Interviewer: What chemical problem does this site pose?

Designer: The target, a SnoaL-like domain-containing protein, mixes aromatic and charged side chains beside a loop rich in proline and glycine, so our nanobody faces both oily and polar surfaces. All structures and binding effects here are computed, with none tested experimentally.

Interviewer: The target sequence is: MTTQTQTMTTKEVADKLVGLCREGKFKEATESLYSDEIVSMEAGAPPGGSREAKGLKAVKEKGEWWEANHEVHSATVEGPLVAGSHFACTFKLDVTFKPQNRRFVMEEVAVYKVVDGKVVYEEFFYNM

The starting nanobody is: QVQLQESGGGLVQAGGSLRLSCAGSGRFSGNLILAWFRQAPGKEREFVSSIFWSDDDAVYRDSVKGRFTIARDNAANAVYLQMNSLKPEDTAVYYCAALDIRFPKEYWGQGTQVTVSS

This is the structural model for those sequences.
Amino acid sequence: MTTQTQTMTTKEVADKLVGLCREGKFKEATESLYSDEIVSMEAGAPPGGSREAKGLKAVKEKGEWWEANHEVHSATVEGPLVAGSHFACTFKLDVTFKPQNRRFVMEEVAVYKVVDGKVVYEEFFYNM
Amino acid sequence: QVQLQESGGGLVQAGGSLRLSCAGSGRFSGNLILAWFRQAPGKEREFVSSIFWSDDDAVYRDSVKGRFTIARDNAANAVYLQMNSLKPEDTAVYYCAALDIRFPKEYWGQGTQVTVSS
């Protein structure tokens, strides 16, 4: 991965993230756009666990697990809506959860914070 | 840490009924699929039924459709498997599982024996 000296604006990060997600390239989005210091917050926690994943390793592992265990049939991403150092979008993903062969629609709002051209915070909002 | 405890297994004659229960030691979250699997001696573990904890969306293995019903009880923090019209081929150890759709977390009970005599 080659790093340029030019720092992307919040809008440029937002546009790239949304574009990659529309193509189902969630791993590429994480690898190219996330800070090593990323904090990821889910709407709910696993039993006995935390809503929070801290650091790029943890976030990548969660994303890799998710991609390995879901087949994405379609992805609709609305946005981005950009304000200052933050942006938001919605995800509507038609997926199959492979371990149970269960097809369903994931629908959520995501909010991101950008610092120095990298996503440093993400939070997902969905019904529990 | 969530622990799952199955109960309700036993010996029953063909045509009879049993109700299995699976209780969780901690509150189930809406990210969970609660499922029943079974394993007969010398065979691979197989899916029986599952239900989203967040609603009543349930699925069944074809061979048990119409005979088995899965249900959740939020107040008791439990899921049940009502097994009717039991057949000898339903004989197995039945396992409760909770599978998270967003985190790499899965939880399994120790199993309860169901034996259907002809």
């Amino acid at each position: 991965m080659t790093t340029q000296t030019q720092t992307m604006t919040t809008k440029e990060v937002a546009d790239k993230l949304v574009g990659l997600c529309r193509e189902g390239k969630f791993k590429e989005a994480t690898e190219s756009l996330y800070s090593d210091e990323i904090v990821s917050m889910e709407a709910g926690a696993p039993p006995g666990g935390s809503r929070e994943a801290k650091g790029l390793k943890a976030v990548k592992e969660k994303g890799e697990w998710w991609e390995a265990n879901h087949e994405v049939h379609s992805a609709t991403v609305e946005g981005p809506l950009v304000a200052g150092s933050h942006f938001a979008c919605t995800f509507k993903l038609d997926v199959t959860f492979k371990p149970q062969n269960r097809r369903f629609v994931m629908e959520e709002v995501a909010v991101y914070k950008v610092v120095d051209g990298k996503v440093v915070y993400e939070e997902f909002f969905y019904n529990m | 840490q969530v622990q799952l405890q199955e109960s309700g297994g036993g010996l029953v004659q063909a045509g009879g009924s049993l109700r299995l229960s699976c209780a969780g030691s901690g509150r189930f979250s809406g990210n969970l699929i609660l499922a029943w699997f079974r394993q007969a001696p010398g065979k691979e573990r197989e899916f029986v039924s599952s239900i989203f904890w967040s609603d009543d969306d349930a699925v069944y293995r074809d061979s048990v459709k119409g005979r088995f019903t899965i249900a959740r009880d939020n107040a008791a923090n439990a899921v049940y498997l009502q097994m009717n019209s039991l057949k000898p081929e339903d004989t197995a150890v039945y396992y409760c599982a909770a599978l998270d759709i967003r985190f790499p977390k899965e939880y399994w009970g120790q199993g309860t024996q169901v034996t259907v005599s002809s």

Numbering runs sequentially along each chain, without an antibody scheme. In the binder's CDR2, Phe52 rests against target Arg102 and Phe104. Does p.Phe52Leu tend to improve or spoil binding?

Designer: Neither, by prediction, so Phe52 stays. Leucine only grazes target Arg102, but binder Ile33 gains contact there, perhaps compensating.

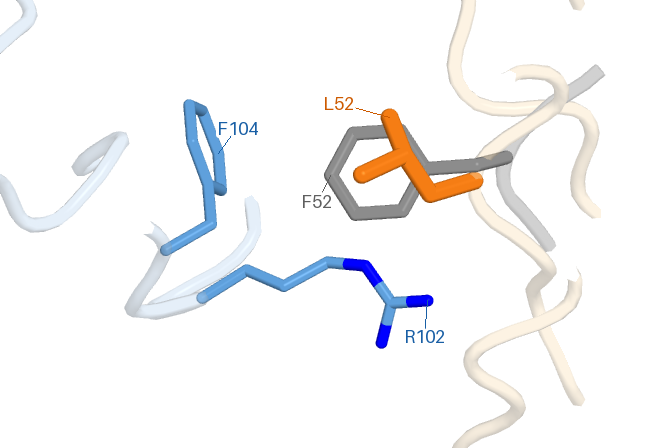
Substitution p.Phe52Leu beside target Arg102 and Phe104, with the old side chain gray, the new orange and target residues blue. Dashes in these pictures mark polar contacts in a single prediction; the text counts only contacts that most of the models share.

Interviewer: In CDR3, Ile101 touches target Phe97 and Phe104 and makes a backbone hydrogen bond to His70, while binder Phe103 meets target Glu42, Ala45, Pro46 and Lys62. Does p.Ile101Thr/p.Phe103Ile bind more tightly?

Designer: Yes, predicted binding is tighter, and this becomes the working design. Thr101 preserves its predecessor's contacts, Ile103 keeps Glu42 and Lys62, and binder Ser29, Asn31 and Arg102 gain packing against target Met128, Tyr126 and Glu42, respectively. Smaller side chains may let the loops settle, but neither substitution can be credited alone.

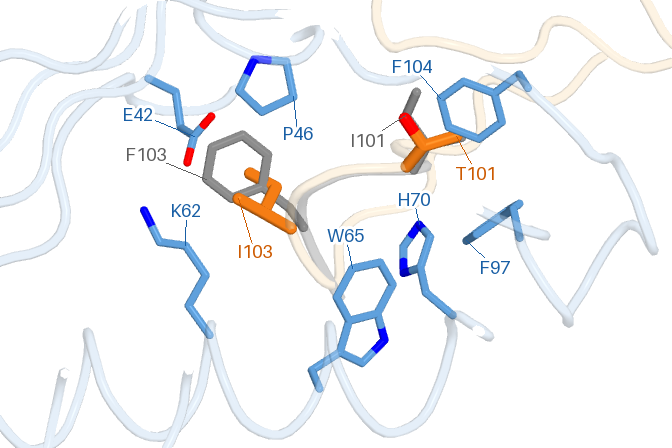
Substitutions p.Ile101Thr/p.Phe103Ile among target Glu42, Lys62, His70, Phe97 and Phe104.

Interviewer: The binder's own Arg102 forms salt bridges with target Glu42 and Glu108 and lies against Met106 and Tyr126. Can p.Arg102Phe out-bind the working design?

Designer: No, it is predicted to fall short. Phenylalanine retains Met106 and Tyr126 but loses both salt bridges, suggesting that this acidic spot needs a positive partner.

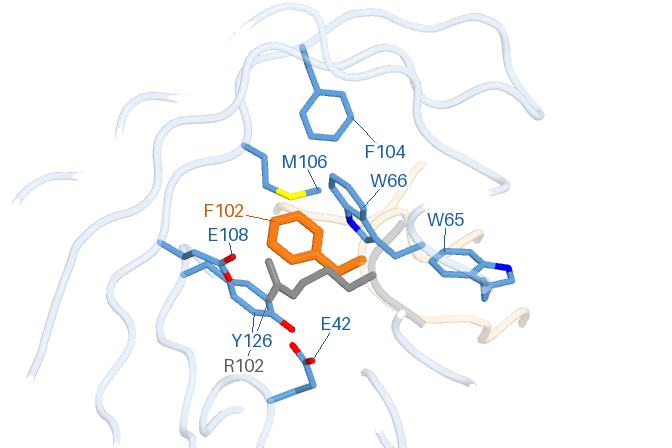
Substitution p.Arg102Phe near target Glu42, Met106, Glu108 and Tyr126.

Interviewer: Gly30 in CDR1 just brushes target Asn127 and Met128. How does predicted affinity change with p.Gly30Tyr?

Designer: Predicted affinity falls. Tyrosine packs against both residues, while binder Arg102 loses its packing on target Glu42. The loop may depend on glycine's small size or backbone freedom.

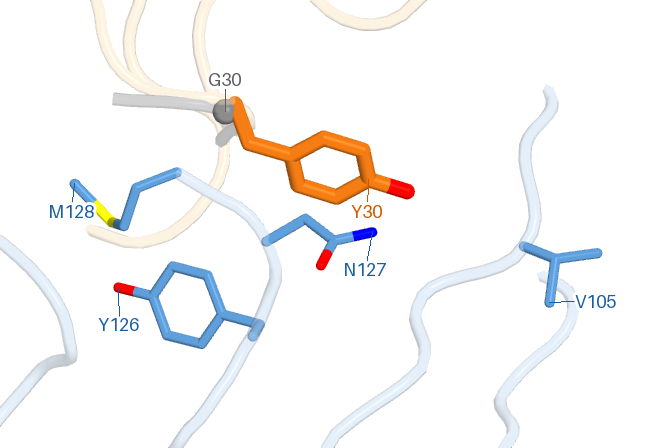
Substitution p.Gly30Tyr beside target Asn127 and Met128.

Interviewer: Binder Phe28 has no lasting target contact, and Ile33 touches target Phe97 and Gln100. Is p.Phe28Arg/p.Ile33Asn worth pursuing?

Designer: Not for binding, which is predicted to be about unchanged, so neither is kept. Arg28 also finds no steady partner, and Asn33 trades packing for a backbone hydrogen bond to Gln100. Binder Leu99 and Phe47 pick up Phe97 and Gln100, possibly offsetting the losses, though the individual substitutions' effects are unresolved.

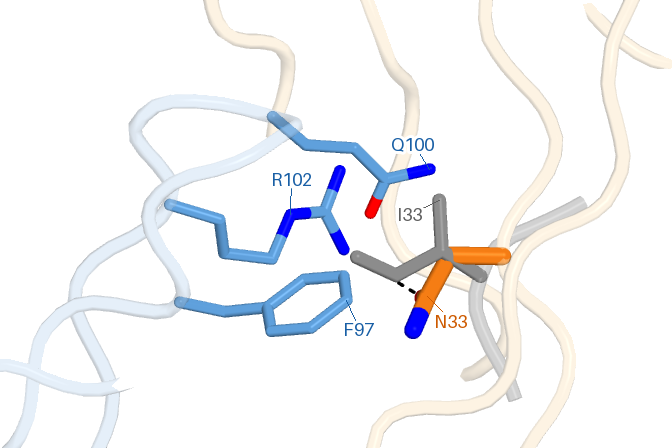
Substitution p.Ile33Asn near target Phe97, Gln100 and Arg102.

Interviewer: Ala58 in CDR2 scarcely reaches target Arg102. Could p.Ala58Pro boost binding?

Designer: No, it is expected to reduce binding. Proline makes no stable contact, and binder Ile103 loses target Glu42. Its ring restricts the backbone, which may shift how the nanobody sits.

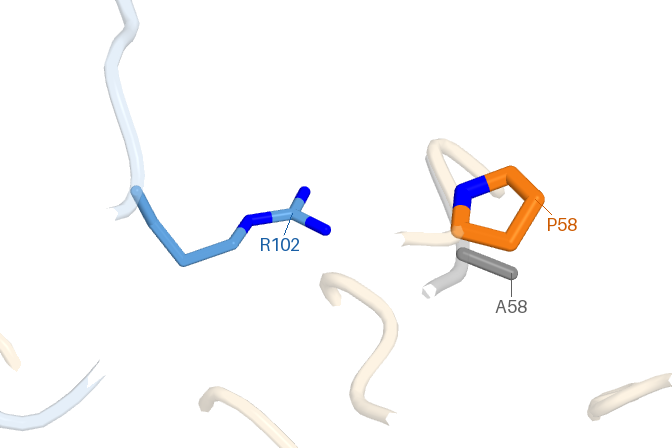
Substitution p.Ala58Pro beside target Arg102.

Interviewer: Binder Ile33 leans on target Phe97 and Gln100. Does p.Ile33Val tend to help or harm binding?

Designer: It tends to harm it in the predictions. Valine keeps Phe97 but loses Gln100, probably because it is one carbon shorter.

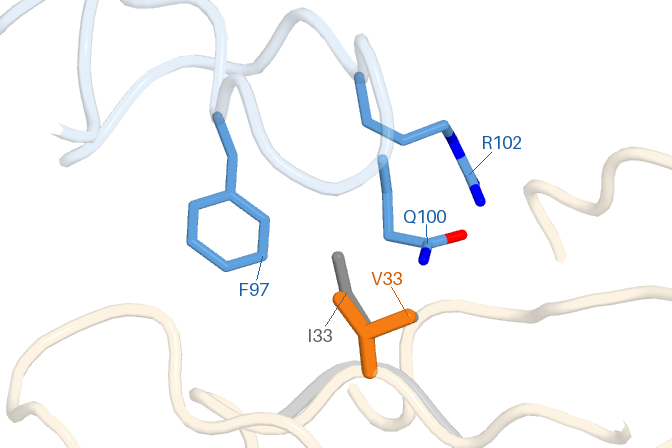
Substitution p.Ile33Val near target Phe97 and Gln100.

Interviewer: Asp57 in CDR2 holds target Arg102 through a salt bridge and a backbone hydrogen bond. Does p.Asp57Thr bind more tightly than the working design?

Designer: No, computed binding is essentially unchanged, and Asp57 stays. Threonine keeps the backbone bond and replaces the salt bridge with a hydrogen bond, so the charge appears dispensable.

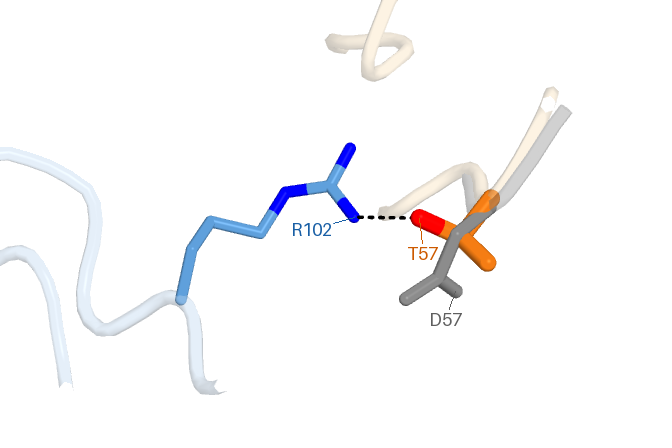
Substitution p.Asp57Thr beside target Arg102.

Interviewer: Asn31 in CDR1 touches target Tyr126. Can p.Asn31Phe out-bind the working design?

Designer: Yes, by prediction it can, and it is carried forward. The ring spans target Phe104, Met106 and Tyr126, while binder Gly30 gains a backbone-to-backbone hydrogen bond with target Asn127. Covering that hydrophobic patch is the likely benefit.

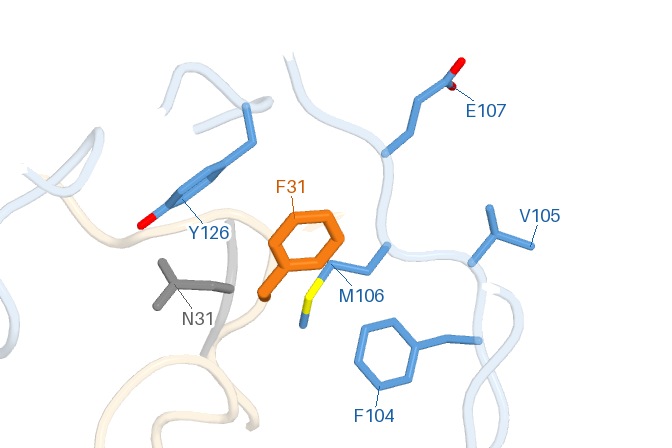
Substitution p.Asn31Phe among target Phe104, Met106 and Tyr126.

Interviewer: Lys105 in CDR3 currently has no steady partner on the target. What does p.Lys105His do to predicted affinity?

Designer: Predicted affinity rises, and histidine joins the working design. It lies against target Pro46, Gly48 and Gly49 and hydrogen-bonds to the backbone of Pro47. A compact polar ring probably suits this exposed backbone better than flexible lysine does.

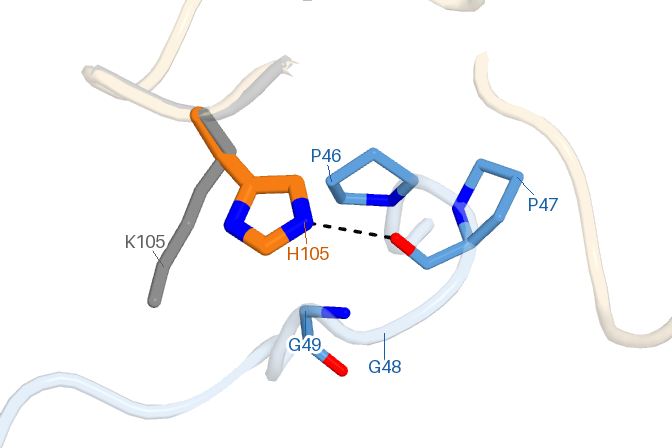
Substitution p.Lys105His along target Pro46, Pro47, Gly48 and Gly49.

Interviewer: Binder Ile33 still contacts target Phe97 and Gln100. Is p.Ile33Thr worth pursuing?

Designer: No, modelled binding is far worse. Threonine touches and hydrogen-bonds to Gln100 but loses Phe97, and the bond between binder Gly30 and target Asn127 disappears. Covering both Phe97 and Gln100 may be what matters: valine and threonine each miss one, whereas neighbours fill in for the asparagine variant.

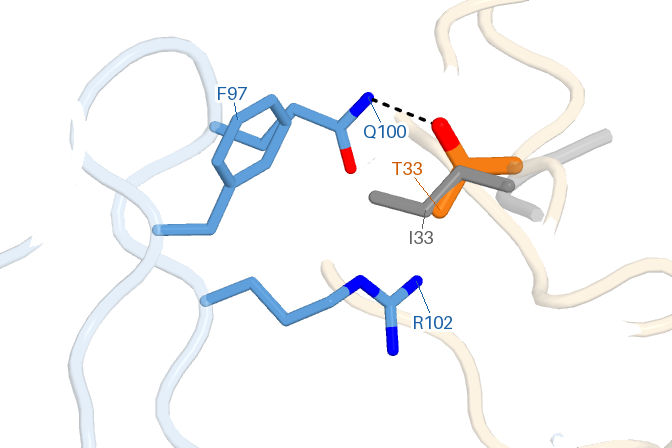
Substitution p.Ile33Thr near target Phe97 and Gln100.

Interviewer: Ser50 in CDR2 hydrogen-bonds to target Arg102. Could p.Ser50Phe strengthen binding?

Designer: No, it is predicted to weaken it. The ring contacts target Gln100 and Arg102, but that packing apparently cannot replace the hydroxyl's hydrogen bond.

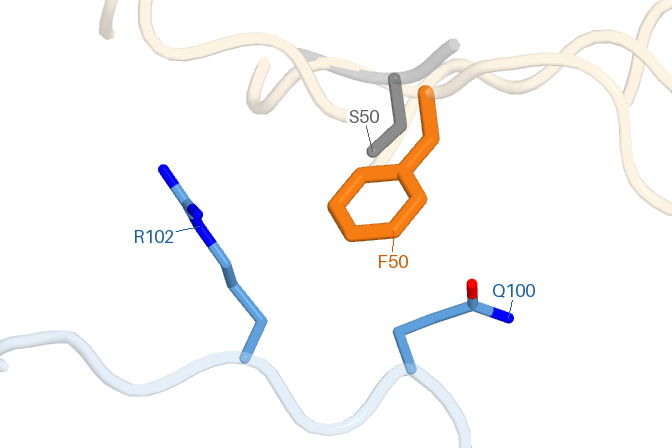
Substitution p.Ser50Phe beside target Gln100 and Arg102.

Interviewer: Binder Ile103 now sits against target Glu42, Pro46 and Lys62. Does p.Ile103Tyr tend to improve or spoil binding?

Designer: It spoils predicted binding badly. Tyrosine keeps Pro46 and hydrogen-bonds to the backbone of target Gly44, but gives up Glu42 and Lys62. The original phenylalanine reaches both, so the added hydroxyl may be redirecting the ring.

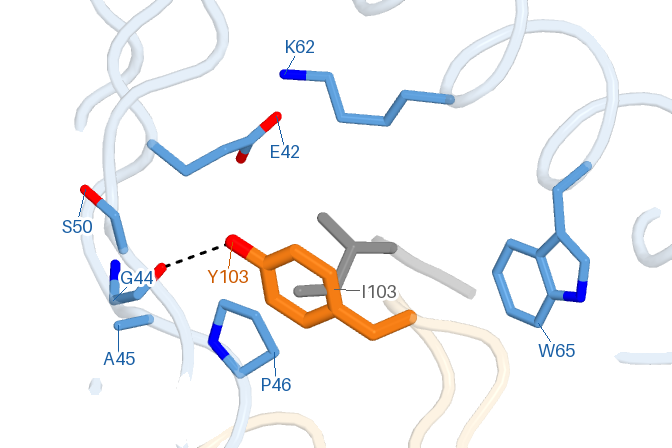
Substitution p.Ile103Tyr among target Glu42, Gly44, Pro46 and Lys62.

Interviewer: Binder Phe52 still lies against target Arg102 and Phe104. Does p.Phe52Asn bind more tightly?

Designer: No, computed binding is far weaker. Asparagine hydrogen-bonds to that arginine, but both it and binder Phe31 are out of contact with Phe104. Since leucine is tolerated in an earlier design without touching Phe104, hydrophobic bulk may matter more than that particular contact.

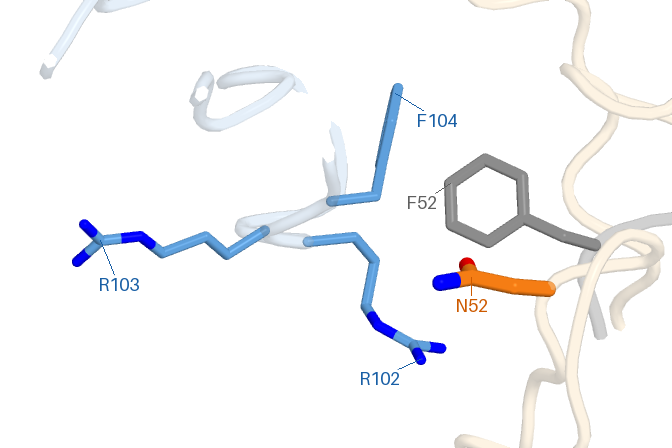
Substitution p.Phe52Asn beside target Arg102, Arg103 and Phe104.

Interviewer: With binder Ile103 touching target Glu42, Pro46 and Lys62, can p.Ile103Pro out-bind the working design?

Designer: No, it falls far short in the prediction. No reliable bound arrangement emerges, so contacts cannot explain the result. Proline may distort CDR3, especially beside binder Pro104.

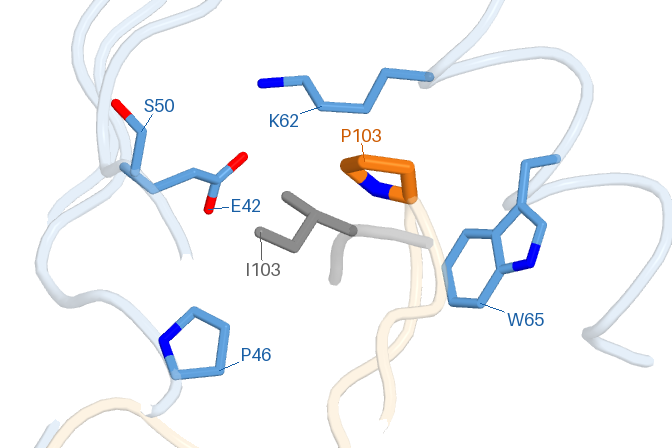
Substitution p.Ile103Pro, laid onto the earlier design's pose, near target Glu42, Pro46 and Lys62.

Interviewer: Leu99 in CDR3 touches target Gln100. How does predicted affinity respond to p.Leu99His?

Designer: Predicted affinity falls sharply. Histidine contacts target Phe97, Pro99 and Gln100, hydrogen-bonding to the glutamine. However, binder Arg27, Phe28 and Gly30 lose their respective holds on target Met128, Pro47 and Asn127, so the local gain may come at the cost of displacing CDR1.

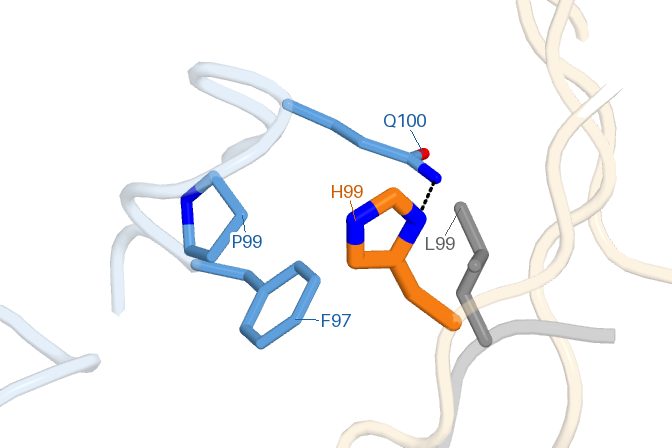
Substitution p.Leu99His near target Phe97, Pro99 and Gln100.

Interviewer: Which design comes out best overall?

Designer: The one carrying p.Asn31Phe/p.Ile101Thr/p.Phe103Ile/p.Lys105His, which has a confidently modelled interface and is predicted to bind far better than the start. Its sequence is: QVQLQESGGGLVQAGGSLRLSCAGSGRFSGFLILAWFRQAPGKEREFVSSIFWSDDDAVYRDSVKGRFTIARDNAANAVYLQMNSLKPEDTAVYYCAALDTRIPHEYWGQGTQVTVSS

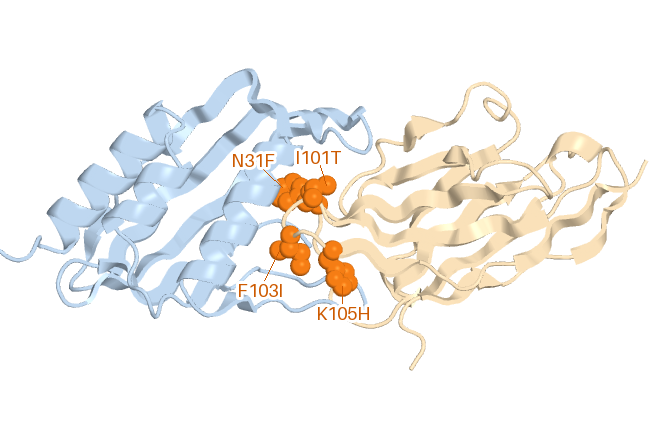
The whole final complex, with the target pale blue, the binder pale orange and side chains that differ from the start as orange spheres.

Interviewer: What does this target want from a binder?

Designer: In CDR1, the predictions favor phenylalanine at 31 over target Phe104, Met106 and Tyr126, glycine at 30 beside target Asn127, and isoleucine at 33 spanning target Phe97 and Gln100.

In CDR2, they favor surrounding target Arg102 with a small hydrogen-bonding residue at 50, a hydrophobic one at 52, and a polar one at 57, where aspartate and threonine both serve.

In CDR3, they favor arginine at 102 for target Glu42 and Glu108, histidine at 105 for the proline-glycine loop, and leucine at 99. Threonine at 101 and isoleucine at 103 are supported as a pair.

They argue against proline at binder positions 58 and 103, tyrosine at 30 and 103, phenylalanine at 50 and 102, valine or threonine at 33, asparagine at 52 and histidine at 99. Several of those add a hydrogen bond or new packing and still lower predicted affinity, so weigh each new contact against what the rest of the interface gives up.